Designing a minibinder against a Roseovarius GNAT family acetyltransferase

This site poses a problem of mixed chemistry. Its strands and neighboring loops offer backbone groups that need hydrogen-bond partners, nonpolar patches that can be covered, and charged side chains of both signs. A binder has to accommodate all three in one pose. Here the target is a GNAT family acetyltransferase from Roseovarius, and the binder has 79 residues. Every structure and outcome below comes from computation, and none from measurement.

Target sequence: MSHFNIRPAAIDDHAVCTSLLSRSYRRLLAPCYSSAVLAEALPVITLAAPGGLGTGRYFLAEEGARILAVGGWSDISPFGRACPQGHAHIRHLACDPESLRQGIGGGILARMVQTAQASGIRVLHCLSPHNAGPFYVATGFEALGEVAMRLTPELDLPVIHMRHALV

Starting binder sequence: RAYEKDGKYWLSLYASPTGPSHKLDQPPEGDRFRLDYVGHTITARVEDEEIVSVEVDGKEVPYDPDEPTWIDELIERAR

Predicted complex (target, then binder):
Amino acid sequence: MSHFNIRPAAIDDHAVCTSLLSRSYRRLLAPCYSSAVLAEALPVITLAAPGGLGTGRYFLAEEGARILAVGGWSDISPFGRACPQGHAHIRHLACDPESLRQGIGGGILARMVQTAQASGIRVLHCLSPHNAGPFYVATGFEALGEVAMRLTPELDLPVIHMRHALV
Amino acid sequence: RAYEKDGKYWLSLYASPTGPSHKLDQPPEGDRFRLDYVGHTITARVEDEEIVSVEVDGKEVPYDPDEPTWIDELIERAR
């Protein structure tokens, strides 16, 4: 099968990460949400955090010149507030839809876990669409329950809150 | 915040209006909203959709509605 290499993301990777997030989320989330909901949600959830890309906490999987996956973590929650001490949140984990089931997402997540642990993080959180739940369970996350993410004043996006105890 | 929407009950312990709201599996009992979390029971007493007190496993813990609060922090306060 394909051979891929995982490297830290750099600030110059912003455009390719945004493109990958858009392709992945548009395809992956379509079974979970109506087209009207996705049209409102996609612009919000596909924005890459340029400052985060240069921090050593975001990673890319590549095969030659192709970017197959992205993922990162932050101790700032997606809601703009610092996570509790020792807690962090997954940000922007996505795989190219045509490269699924090759261990790429797991490889990215393993690098995220390793670097989070090295930074003193004891618990890693994610807000997962329903259909990504099995992937996170297989990598050590446990589902805690459904939550509603308020993406706009008019839009709540249902997701699964999951966490992974790292120590 | 604690509230009802579309026949479901929700609890948010984050100070941000954009923070996630946890869906509860049961309606409130009076003014008390219950959330189960990693083997703990979080109970919020609510007045006018605002949380006025929080218990973890039956023990009241400090809670400030103007401070970002994660459930994990509340559990630590109950130790």

In the starting model, the binder's third strand pairs with a target strand, binder S21 and K23 making backbone hydrogen bonds to target A148 and E146. The binder's helix and the loop before it lie against target R81, P84 and H87. Each step makes one substitution in the working design, the best so far. Substitutions always refer to binder residues.

Step 1. D72, in the binder's helix, rests against target H87 and forms a salt bridge with target R163. What does D72->S do? Result: The variant ranks lower and is set aside. No reliable pose is predicted, so there are no new contacts to read. Serine is small and polar but uncharged, which suggests that the carboxylate helps position the helix.

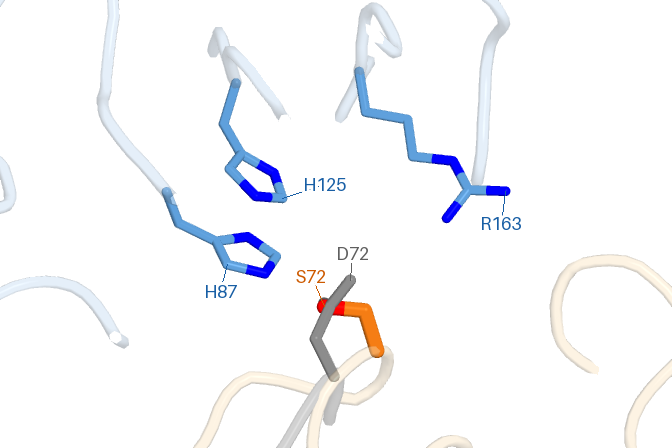
Close-up of D72->S near target H87, H125 and R163, with the old side chain in gray, the new one in orange and target residues in blue. In every panel, a dashed line is a polar contact in that particular model; the discussion ignores those that don't recur across predictions.

Step 2. How does D72->V fare, with a branched nonpolar group replacing the aspartate that meets target H87 and R163? Result: It underperforms in silico, and D72 stays. Again the model finds no convincing placement for the binder. Valine cannot pair with arginine and is a poor helix former, and either could contribute.

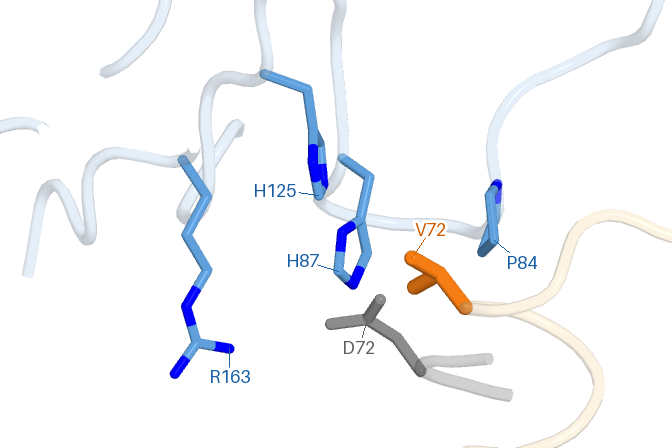
Close-up of D72->V with target P84, H87, H125 and R163.

Step 3. P68, in the loop before the binder's helix, lies against target R81. What follows from P68->D? Result: The calculation favors it, and D68 enters the working design. The aspartate keeps the contact and adds a salt bridge to R81, while binder S16 gains a hydrogen bond to the same arginine. A short acidic side chain probably suits this spot by bringing a complementary charge close without adding much bulk.

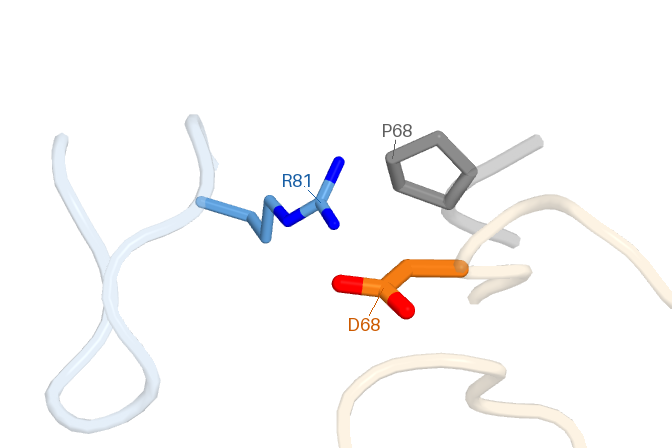
Close-up of P68->D with target R81.

Step 4. Binder loop residue T18 only grazes target F79 and R150. Does T18->V, which swaps a hydroxyl for a methyl, matter? Result: The ranking is essentially unchanged, so T18 remains. Valine is just as peripheral, and elsewhere binder S16 loses its hydrogen bond to target R81 and binder W70 leaves target S77. In this pose the added nonpolar surface seems to have little to cover.

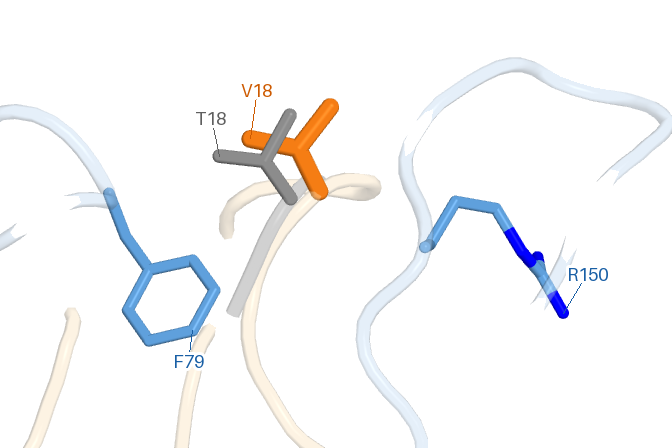
Close-up of T18->V with target F79 and R150.

Step 5. W10, in the binder's second strand, covers target A148. What happens with the smaller aromatic ring of W10->Y? Result: The variant is expected to be a much weaker binder and is dropped. Tyrosine holds no lasting target contact, and the pose shifts. Binder K23 loses its backbone hydrogen bond and packing with target E146, binder S16 moves from target R81 to F79, and binder Y37 gains a hydrogen bond to target H161. In this version of the binder, the broad indole may help keep the paired strands in place.

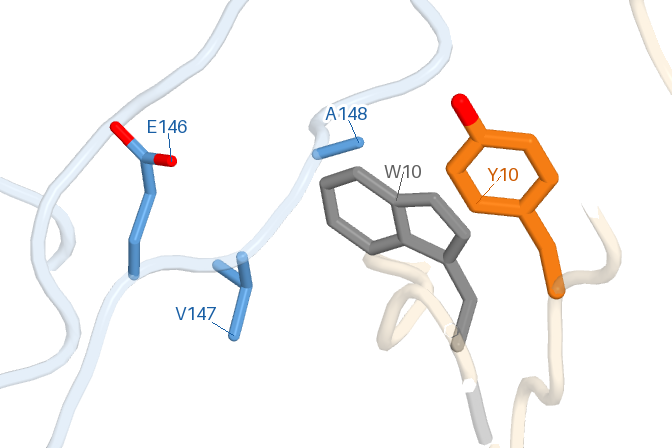
Close-up of W10->Y with target E146, V147 and A148.

Step 6. W70, in the loop before the binder's helix, spreads across target S77, C83, P84 and H125. What is the effect of W70->E? Result: It outperforms the working design in silico and is carried forward. Glutamate retains only the P84 contact, while binder Y14 settles against target R81 and binder S16 gives up its hydrogen bond there. The thinner packing does not explain the gain. Negative charge may suit the neighborhood of R81, although E70 makes no salt bridge, or removing the bulky ring may let the binder seat differently.

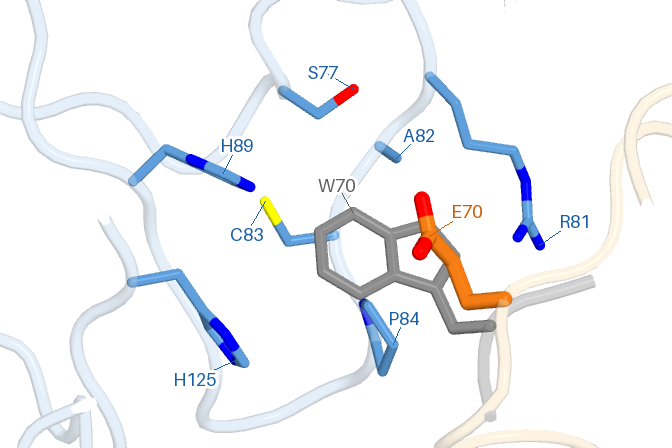
Close-up of W70->E with target S77, R81, C83, P84 and H125.

Step 7. T69, in the same binder loop, only brushes target R81. What does T69->V change? Result: The calculation shows no clear preference, and T69 is kept. Valine makes the same glancing contact, so the hydroxyl appears to contribute little to the interface.

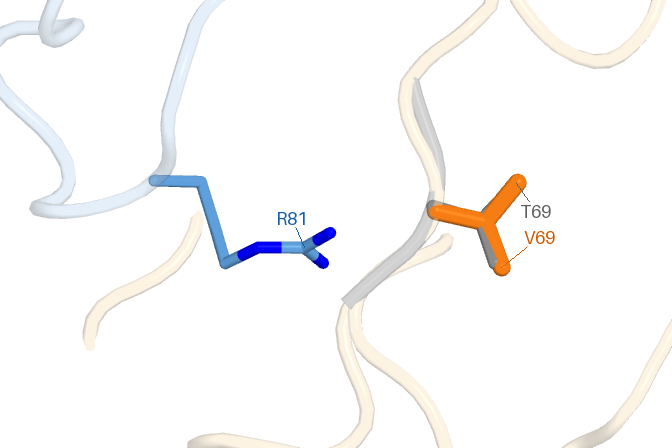
Close-up of T69->V with target R81.

Step 8. With E70 now present, binder T18 has only a faint contact with target F79. How does T18->V fare in this setting? Result: It ranks higher, and V18 joins the working design. Valine sits against target R150 and T152, binder G19 gains a backbone hydrogen bond with R150, and binder K8 forms a salt bridge with target E146. The nonpolar side chain plausibly helps extend the strand pairing. Since the same substitution was neutral in step 4, its benefit seems to depend on W70->E, the only difference between the two backgrounds.

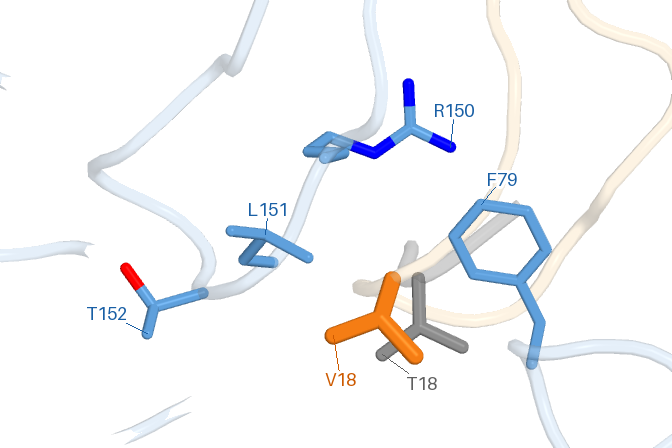
Close-up of T18->V with target F79, R150, L151 and T152.

Step 9. Y37, in the binder's fourth strand, leans on target L144 and H161. What comes of removing its hydroxyl with Y37->F? Result: The substitution is disfavored by the calculation, so tyrosine stays. Phenylalanine touches the same two residues, leaving the drop unexplained by contacts. A polar ring tip may be more comfortable beside the histidine.

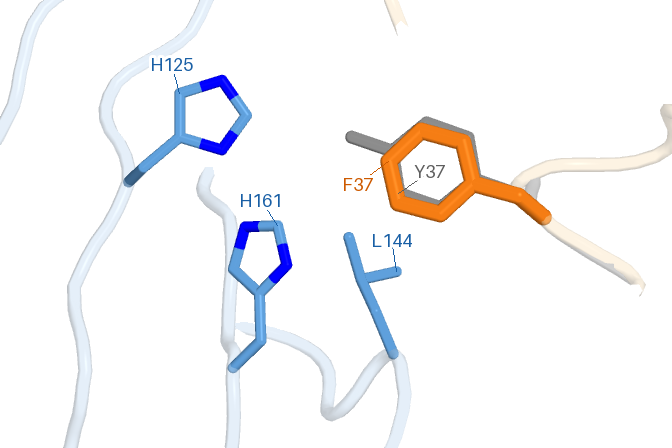
Close-up of Y37->F with target H125, L144 and H161.

Step 10. In the current model, binder D68 lies against target R81 without a salt bridge. Tryptophan can stack on arginine, so how does D68->W compare? Result: It ranks far lower and is discarded. W68 does touch R81, but the K8 salt bridge to target E146 disappears, as does the packing of binder Y14 on target F79 and binder V18 on target R150. Binder W10 and P20 gain contact with target V147, and binder K23 forms a salt bridge with E146, evidently without compensating. The large neutral ring probably disturbs the fit well beyond its own position.

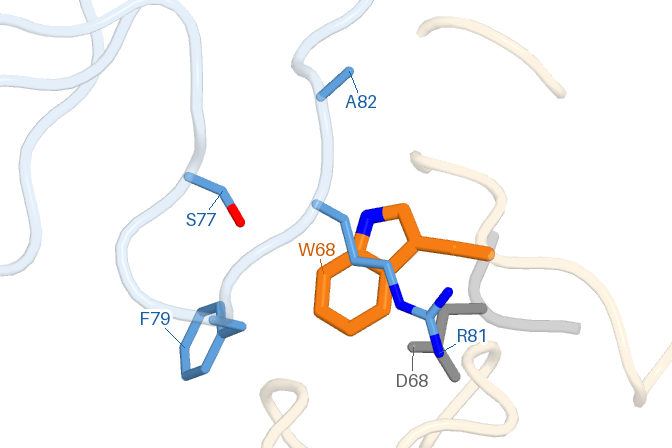
Close-up of D68->W with target S77, F79, R81 and A82.

Step 11. Binder loop residue P17 makes a backbone hydrogen bond to target R150. What does P17->E bring? Result: The two designs rank about level, and P17 is retained. Glutamate rests against target P153 instead, with no salt bridge, so one modest contact may simply replace another.

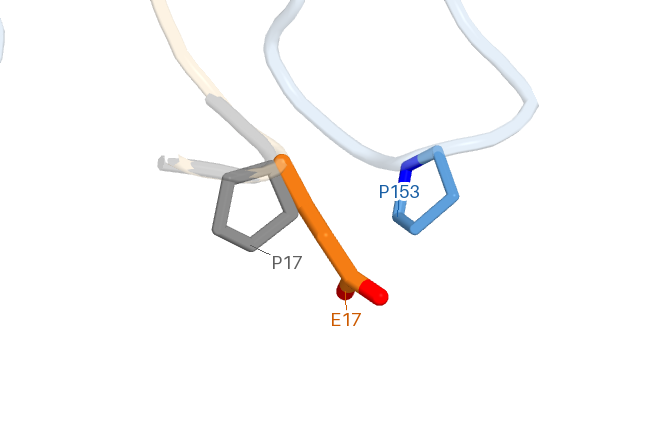
Close-up of P17->E with target P153.

Step 12. Binder E70 touches target P84. What happens when E70->K reverses its charge? Result: A much weaker binder is predicted, and E70 stays. No dependable pose emerges. Both side chains are long and flexible, so charge is the likely cause, perhaps through repulsion from target R81. The order of glutamate, then tryptophan, then lysine implied by these steps fits a preference for negative charge.

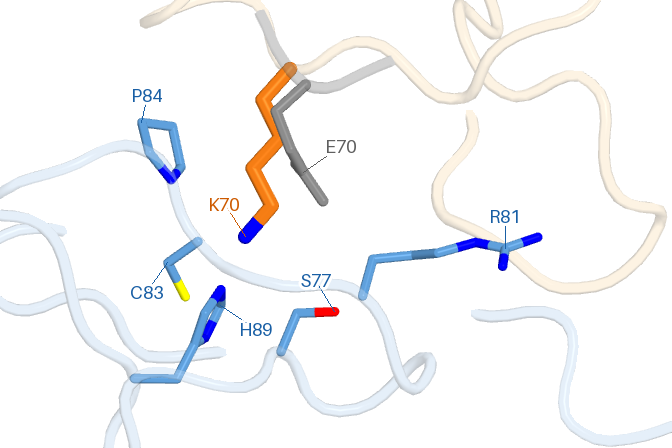
Close-up of E70->K with target S77, R81, C83, P84 and H89.

Step 13. Binder W10 still covers target A148, now in a design carrying E70 and V18. How does W10->Y fare here? Result: It performs about the same in silico, and W10 is kept. Tyrosine holds the A148 contact this time, and binder S16 gains a backbone hydrogen bond to target R150. The contrast with step 5 suggests that a better-anchored interface can tolerate the smaller ring, though the roles of E70 and V18 cannot be separated.

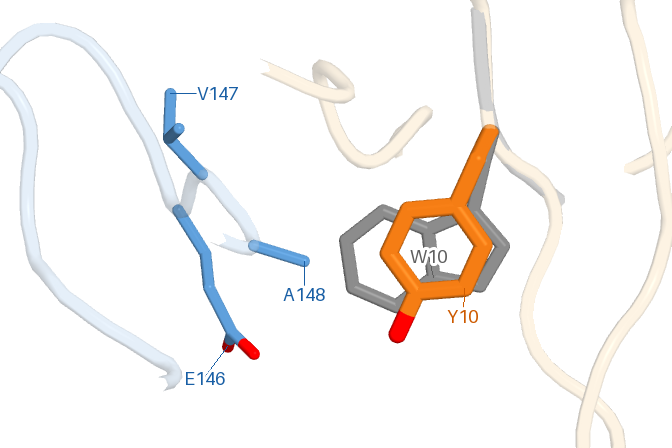
Close-up of W10->Y with target E146, V147 and A148.

Step 14. E73, in the binder's helix, sits against target P84. Does shortening it with E73->D make a difference? Result: The ranking hardly moves, so E73 remains. Aspartate keeps both the charge and the P84 contact, suggesting that exact length matters little here.

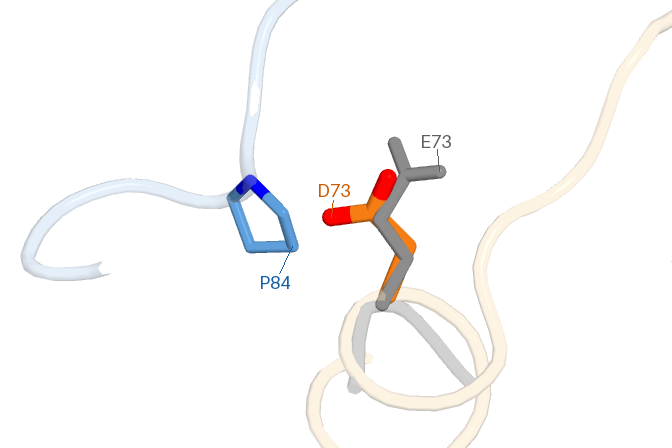
Close-up of E73->D with target P84.

Step 15. Binder D72 now contacts target P84 and H87. What does an aromatic ring do there, as in D72->F? Result: The calculation strongly disfavors it, and D72 stays. Phenylalanine touches P84 and H125 but leaves H87. Binder H22 loses target V147, binder E70 loses P84, and binder R77 comes near the like charge of target R81, although binder G19 gains a backbone hydrogen bond to target R150. All three replacements at 72 remove the acid and all rank lower, pointing to a role for its charge even when no salt bridge to R163 is modelled.

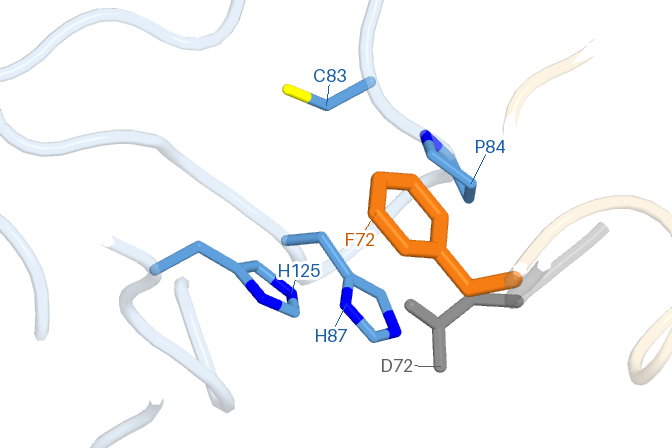
Close-up of D72->F with target C83, P84, H87 and H125.

Step 16. Binder D68 lies against target R81. What is the effect of D68->E, which keeps the charge and adds one methylene? Result: It underperforms by a wide margin in silico and is not adopted. Glutamate forms a salt bridge with R81, and binder P20 gains contact with target V147. However, the K8 salt bridge to target E146 is lost, along with the V18 packing and G19 backbone hydrogen bond at target R150. As with tryptophan, a longer side chain seems to satisfy R81 at the expense of the strand interface.

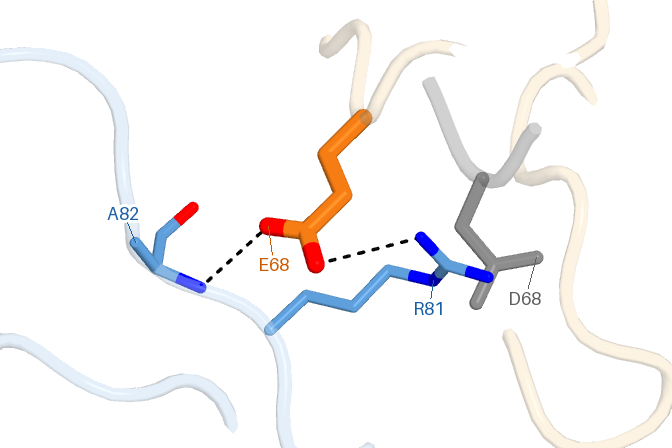
Close-up of D68->E with target R81 and A82.

The best design overall carries P68->D, W70->E and T18->V. It ranks far higher than the starting binder, and its interface is predicted with confidence.

Final binder sequence: RAYEKDGKYWLSLYASPVGPSHKLDQPPEGDRFRLDYVGHTITARVEDEEIVSVEVDGKEVPYDPDEDTEIDELIERAR

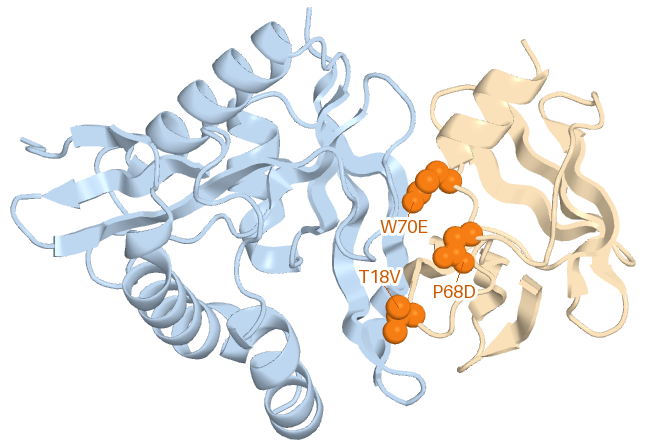
The whole final complex, with the target in pale blue, the binder in pale orange and the side chains that differ from the start as orange spheres.

Against this target, the predictions favor a paired strand backed by an acidic loop and helix. Binder G19, S21 and K23 pair through their backbones with target R150, A148 and E146. Around them, the models favor a small nonpolar valine at binder 18 once E70 is present, an aromatic at 10 over target A148, with tryptophan the safer choice, and tyrosine over phenylalanine at 37 beside target L144 and H161. Binder Y14 and P20 cover target F79, and binder K5 and K8 pair with target D156 and E146, though these positions were not varied.

Facing target R81, P84 and H87, the predictions favor aspartate at binder 68, glutamate at 70 and aspartate at 72. Positions 17, 69 and 73 tolerate the single alternatives tried. The calculations argue against a longer or bulkier side chain at 68, a positive charge at 70, loss of the acid at 72, and any local contact gained at the cost of the strand pairing.